Mutations in a minibinder against a Solirubrobacterales antibiotic biosynthesis monooxygenase

The binder covers a largely helical surface of the target, an antibiotic biosynthesis monooxygenase from Solirubrobacterales, where nonpolar side chains lie among acidic and polar ones. The 64-residue minibinder meets this surface with its second and third helices. All structures and binding effects are model predictions, and experiments might show otherwise.

Target sequence: MSVRTAVTMTLDKDDLDEVVGIFTTFIKDVQEKDYGVLTYHYFVDDGDRPVIHVFEEYESSKAHLDHFANIDMQAVARLMELVTLSEPHYYGEPSVDEQELLKGFGNVHYHRPLISIEEPATR

Starting binder sequence: SEELERLKKEAERLYDEIREKYPEDSPEFQLASKNFHNTYDAAERIKSPAFFKILIYILKQYLA

Backbone model:
């Protein structure tokens, strides 16, 4: 079963170019080698104070953990110096290993599946 | 913090186990050493339990 995460980042507008540069490297690495990532999207609010919305989707709990093993942690460390993260939201059925790892990020809000379409409509 | 020191010591213990398992000139150890130092330095820089937990997950992959 696929899993999804959502988090927001707030930052000083003067740091936005550097942060986008970091996101660019993450996207390149994901596209080249991180095969279990289904979506990896960054969105920014209009306005003078940037808020970035991050939505990620992984094909499985293992794919989610493998992304952490593949990401450039020095780049993540720099990102964390520039942004403030909201409490993350997790959508799906978390594995024990996922829950143990995610405890390191503080309070994570877990949302289990309720109802969904099975497949997109076929033309 | 106490949790941070515990996680740091666990990561170091796992790295020592990897050193015992793989020859120092092996590609496996060279990659593990690079990952250990890169992630460990990042974890120390920001003092995050999450970074040390990620390091522990990475290191356990070499011992599976």
């Amino acid at each position: 079963m696929s899993v999804r995460t959502a988090v927001t980042m707030t930052l000083d507008k003067d740091d936005l170019d550097e942060v986008v540069g970091i996101f660019t490297t993450f996207i390149k690495d994901v596209q080249e080698k991180d095969y279990g990532v289904l979506t990896y999207h960054y969105f920014v609010d209009d306005g003078d104070r940037p808020v970035i919305h991050v939505f990620e989707e992984y094909e499985s709990s293992k794919a989610h953990l493998d992304h952490f093993a593949n990401i450039d942690m020095q780049a993540v460390a720099r990102l964390m110096e520039l942004v403030t993260l909201s409490e993350p939201h997790y959508y799906g059925e978390p594995s024990v290993d996922e829950q143990e790892l995610l405890k390191g990020f503080g309070n994570v809000h877990y949302h289990r599946p309720l109802i969904s379409i099975e497949e997109p409509a076929t033309r | 913090s106490e949790e941070l020191e515990r996680l740091k010591k666990e990561a170091e213990r796992l790295y020592d186990e990897i050193r015992e398992k793989y020859p120092e000139d092996s590609p496996e150890f060279q990659l593990a050493s690079k990952n250990f130092h890169n992630t460990y330095d990042a974890a120390e820089r920001i003092k995050s339990p999450a970074f040390f937990k990620i390091l522990i997950y990475i290191l356990k992959q070499y011992l599976a």

Each variant is made from, and compared with, the best design so far, called the template. Mutations are always in the binder, and every residue cited from Leu65 onward belongs to the target.

(1) The Asn38→Tyr/Ile46→Arg variant is predicted to lose binding strength against the template. On helix 2, Tyr38 keeps the backbone hydrogen bond to target Gln74 and adds a hydrogen bond to Asp72. Arg46 lies against Ala77 and Met80, as isoleucine does, but brings a charge to these nonpolar side chains. That mismatch, or the helix 3 contacts lost with Met80, Leu101 and Gly104, may outweigh the new bond.

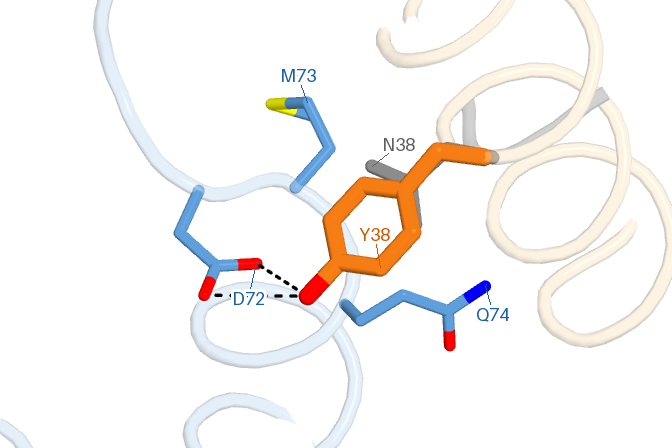
Asn38→Tyr beside target Asp72, Met73 and Gln74, with the old side chain in gray, the new one in orange and target residues in blue. The close-ups each come from a single predicted structure, whose polar contacts are dashed; the discussion ignores those that don't recur across predictions.

(2) With Ala42→Leu/Lys53→Val, the target is expected to find the binder a much looser partner. Val53, on helix 3, still touches target Leu101 and Gly104 but gives up lysine's salt bridge and hydrogen bond to Glu100. Leu42 extends from Met73 and Gln74 to Ala77, while binder Asn38 and Arg45 lose their bonds to Gln74, and Arg45 its salt bridge to Glu81. The larger side chain may push helix 2 away, though either mutation could be responsible.

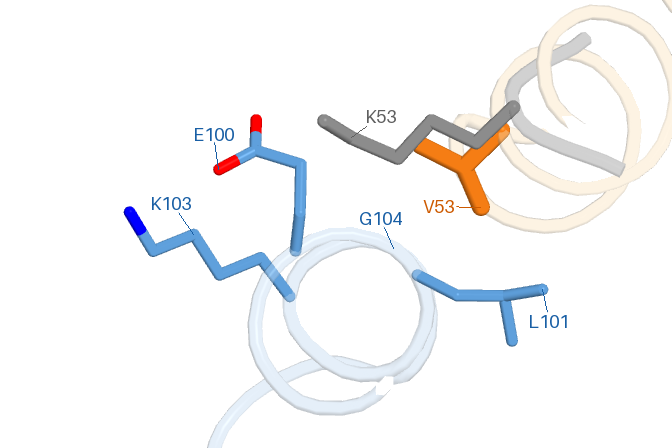
Lys53→Val with target Glu100, Leu101, Lys103 and Gly104.

(3) Predicted affinity after Ala50→Leu/Phe51→Ile stands above that of the template. On helix 3, Leu50 lacks alanine's backbone hydrogen bond to target Gly104 but offers more nonpolar surface to Gly104 and Phe105. Ile51 retains Met73, Ala77 and Met80 and no longer reaches Val76. The aliphatic pair may fit these hydrophobic patches better, and both mutations are carried forward.

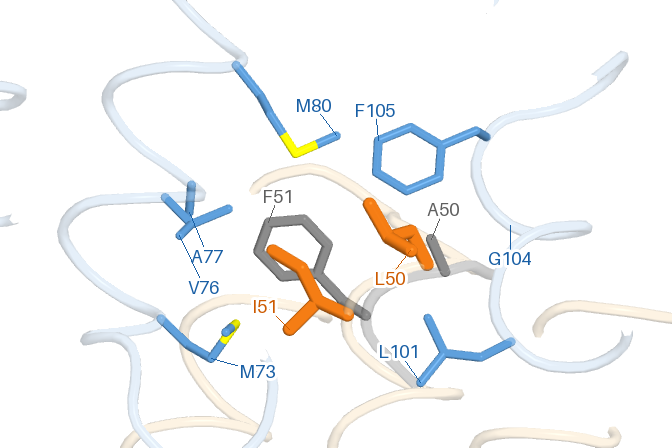
Ala50→Leu/Phe51→Ile with target Met73, Val76, Ala77, Met80, Leu101, Gly104 and Phe105.

(4) Ala42→Val/Tyr57→Arg greatly weakens modelled binding. In the template, Ala42 sits against target Met73 and Gln74, and Tyr57, on helix 3, against Leu65. The variant yields no reliable complex, so its contacts cannot be read. Crowding by the branched valine and a charge beside Leu65 are both plausible causes.

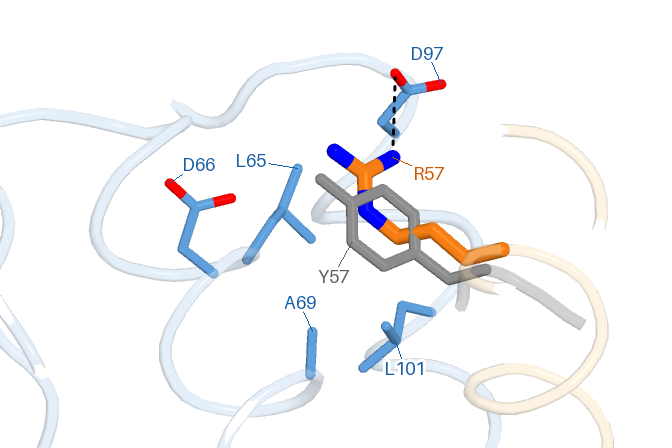
Tyr57→Arg with target Leu65, Asp66, Ala69, Asp97 and Leu101.

(5) The computed effect of Ile51→Tyr on binding is strongly negative. Isoleucine rests on target Met73, Ala77 and Met80, whereas with tyrosine the binder cannot be placed with confidence. Since the starting phenylalanine is accommodated, the difficulty may be burying a hydroxyl in this nonpolar patch.

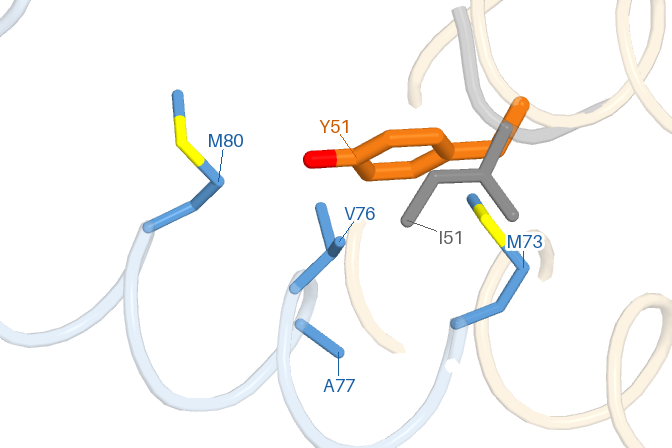
Ile51→Tyr with target Met73, Val76, Ala77 and Met80.

(6) The Asn35→Lys variant is predicted to gain binding strength over the template. Asn35, on helix 2, has no consistent contact with the target, while the longer lysine donates a hydrogen bond to the backbone of Ala69. This added reach probably helps, and Lys35 joins the template.

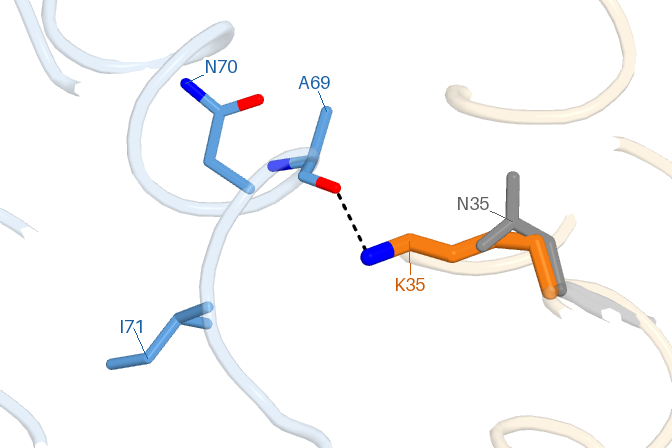
Asn35→Lys with target Ala69, Asn70 and Ile71.

(7) Lys35→Arg/Thr39→Asn is expected to make the binder a looser partner for the target. Arg35 preserves the bond to target Ala69, and Asn39, on helix 2, still touches Met73, but binder Ile51 loses Met80. An amide may suit methionine less well than threonine's methyl group does, although the two mutations are not separated.

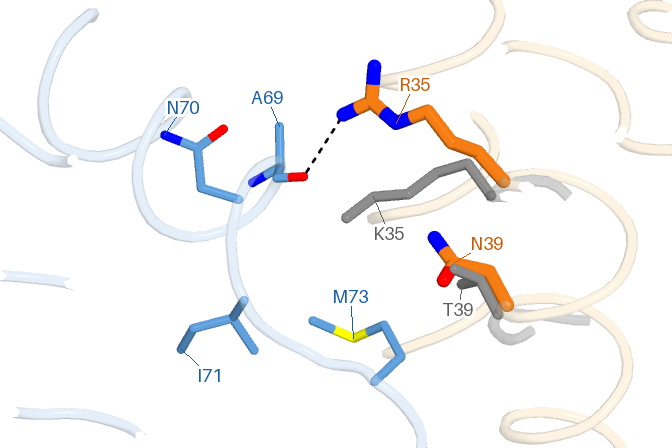
Lys35→Arg/Thr39→Asn with target Ala69, Asn70, Ile71 and Met73.

(8) After Lys35→Arg/Ile51→Ala, modelled affinity stands far below that of the template. Arg35 again bonds to the target's Ala69 backbone, but Ala51 only grazes Met73 and leaves Ala77 and Met80. Binder Leu50 gains Leu101, and Ile46 loses Glu81. The unfilled space at position 51 is the likelier cause, though arginine may contribute.

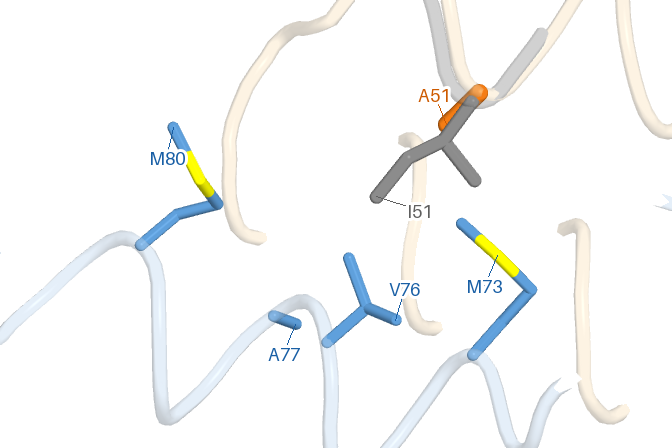
Ile51→Ala with target Met73, Val76, Ala77 and Met80.

(9) Ile46→Val leaves predicted binding about as it is. Valine retains isoleucine's contacts with target Ala77, Met80 and Glu81, and binder Ser48 comes to touch Met80. The shorter branched side chain apparently suffices but brings no clear gain, so Ile46 stays.

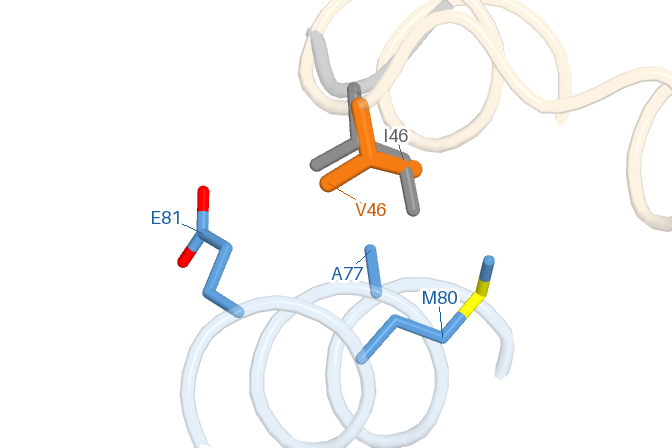
Ile46→Val with target Ala77, Met80 and Glu81.

(10) The predicted effect of Lys53→Arg/Ile54→Thr on binding is positive. Arg53 keeps the salt bridge to target Glu100 and the hydrogen bond to its backbone, and touches Leu101 and Lys103 but no longer Gly104. Its helix 3 neighbor Thr54 retains Phe68 and Met73 while leaving Leu101. Binder Tyr57 gains Asp97 and loses Ala69, and Ile51 loses Met80. Arginine may pair better with the carboxylate, but the contacts do not clearly explain the gain. Both mutations enter the template.

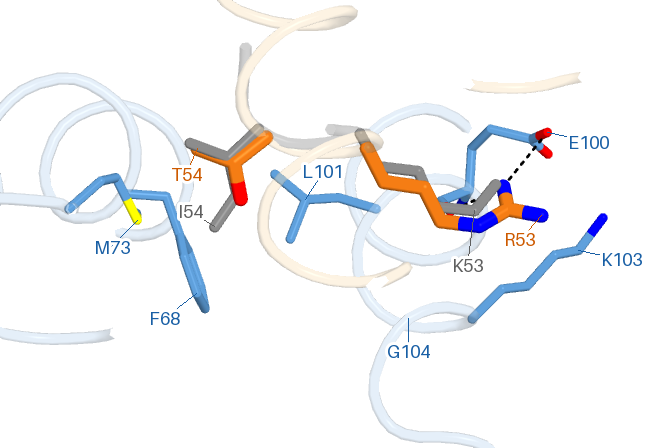
Lys53→Arg/Ile54→Thr with target Phe68, Met73, Glu100, Leu101, Lys103 and Gly104.

(11) The Ile51→Phe variant loses modelled binding strength against the template. The restored ring adds target Val76 and Met80 to isoleucine's Met73 and Ala77, but binder Ile46 loses Ala77 and Glu81. Phenylalanine seems to reach further at its neighbor's expense, suggesting that isoleucine contributes to the gain in variant 3.

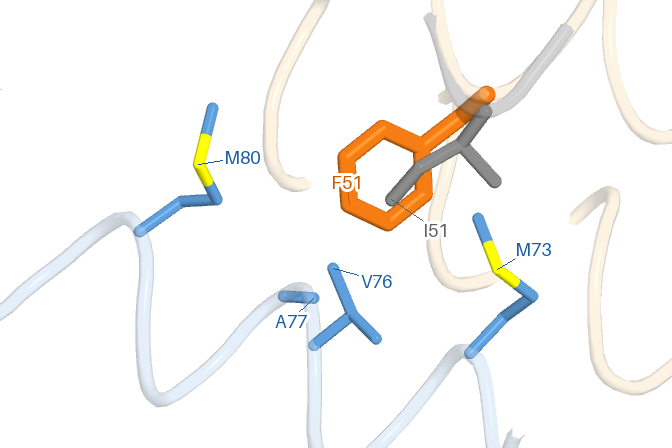
Ile51→Phe with target Met73, Val76, Ala77 and Met80.

(12) Given Ala42→Leu/Tyr57→Leu, the target is predicted to find the binder a far looser partner. Leu57 keeps target Leu65 but lacks tyrosine's reach to Asp97 and Leu101. Leu42 again extends to Ala77, while binder Lys35, Asn38 and Thr39 lose their contacts with Ala69, Gln74 and Met73, respectively. The resemblance to variant 2 suggests crowding at position 42, without clearing Leu57.

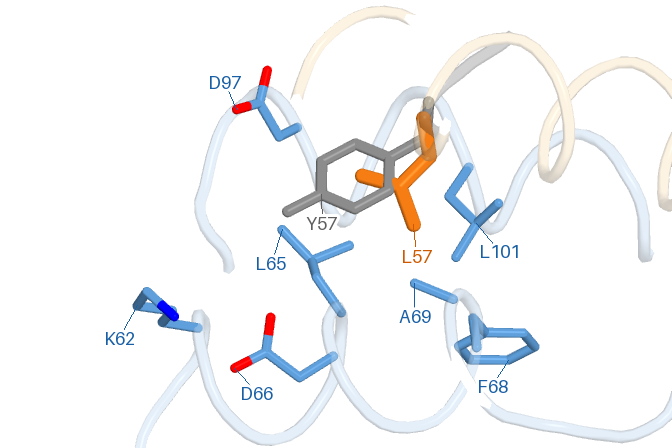
Tyr57→Leu with target Lys62, Leu65, Asp66, Phe68, Ala69, Asp97 and Leu101.

(13) Computed affinity after Ile51→Ser/Thr54→Phe falls far below that of the template. No dependable binding geometry emerges. Serine probably covers target Met73 and Ala77 poorly, and phenylalanine may be too large for the space threonine occupies against Phe68 and Met73.

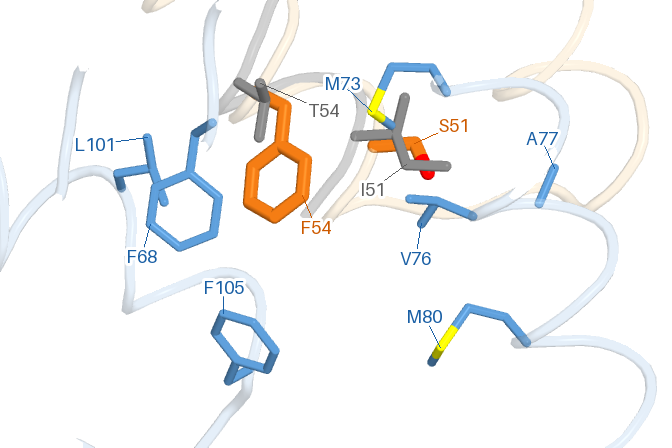
Ile51→Ser/Thr54→Phe with target Phe68, Met73, Val76, Ala77, Met80, Leu101 and Phe105.

(14) Ala42→Phe/Arg53→His sharply weakens predicted binding. His53, shorter and mostly uncharged, keeps the hydrogen bond to the target's Glu100 backbone but loses the salt bridge. Phe42 touches Gln74 but not Met73, and binder Asn38 and Arg45 lose their bonds to Gln74. As in variant 2, added bulk and lost charge cannot be told apart.

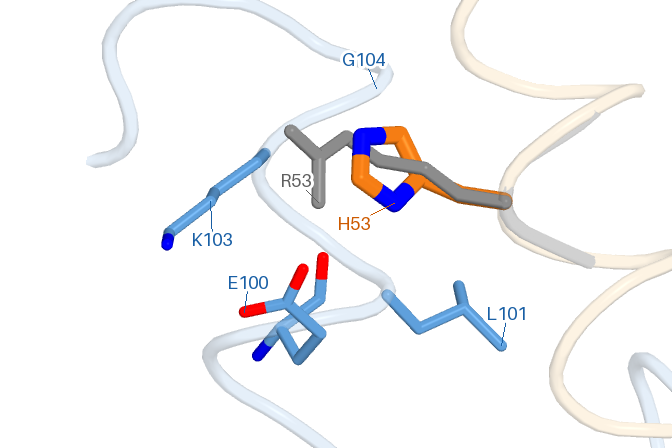
Arg53→His with target Glu100, Leu101, Lys103 and Gly104.

(15) The modelled effect of Leu50→Lys on binding is strongly negative. Lysine keeps leucine's contacts with target Gly104 and Phe105 and also reaches Met80, yet forms no salt bridge or hydrogen bond. An unpaired charge among nonpolar residues is the probable cost.

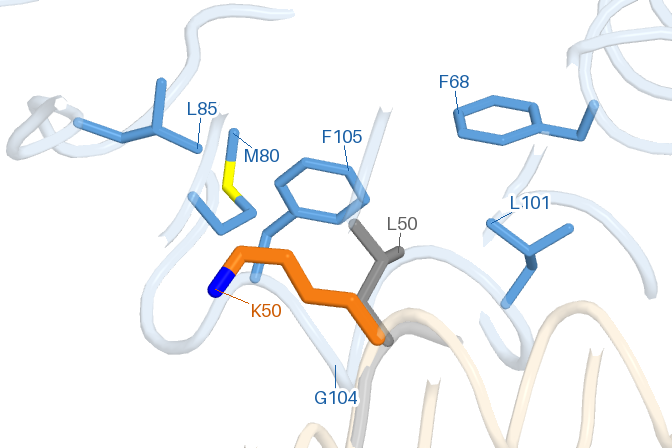
Leu50→Lys with target Phe68, Met80, Leu85, Leu101, Gly104 and Phe105.

(16) The Lys35→Tyr/Asp41→Ser variant is predicted to keep roughly the binding strength of the template. Tyr35 exchanges the hydrogen bond to target Ala69 for glancing contact with Phe68, Ala69 and Met73. Ser41, on helix 2, bonds to Gln74 as aspartate does, while binder Ala42 loses Met73. The Ala69 bond thus appears replaceable, at least alongside Ser41. Neither mutation is retained.

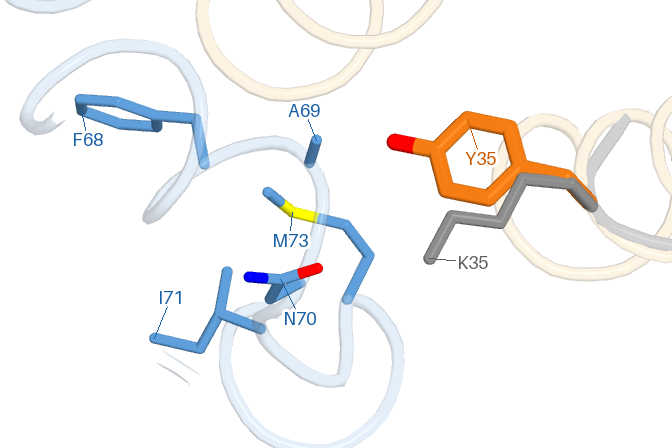
Lys35→Tyr with target Phe68, Ala69, Asn70, Ile71 and Met73.

The best design overall is variant 10, carrying Asn35→Lys/Ala50→Leu/Phe51→Ile/Lys53→Arg/Ile54→Thr. It is predicted to bind far better than the starting design, with a confidently modelled interface.

Final binder sequence: SEELERLKKEAERLYDEIREKYPEDSPEFQLASKKFHNTYDAAERIKSPLIFRTLIYILKQYLA

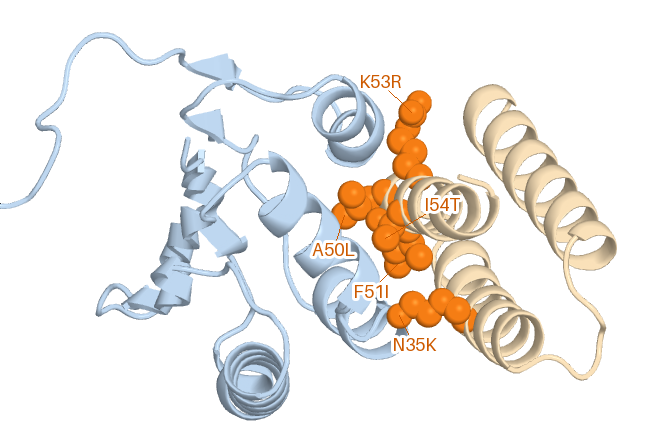
The final complex, with the target in pale blue, the binder in pale orange and side chains that differ from the start as orange spheres.

For this target, the predictions favor a nonpolar center of closely fitted side chains: isoleucine at binder position 51 against target Met73 and Ala77, leucine at 50 against Gly104 and Phe105, and isoleucine or valine at 46 against Ala77 and Met80. Around it, they favor lysine at 35 reaching the Ala69 backbone, hydrogen bonds to Gln74 from positions 38, 41 and 45, and arginines at 45 and 53 pairing with Glu81 and Glu100. Arg53 is supported only together with Thr54, which lies against Phe68 and Met73.

The predictions disfavor lysine at 50 and aromatic rings at 51, especially tyrosine. On evidence from paired mutations alone, they also argue against anything larger than alanine at 42, a charge at 46, a very small residue at 51, loss of the charge at 53, phenylalanine at 54, and replacement of Thr39 or Tyr57.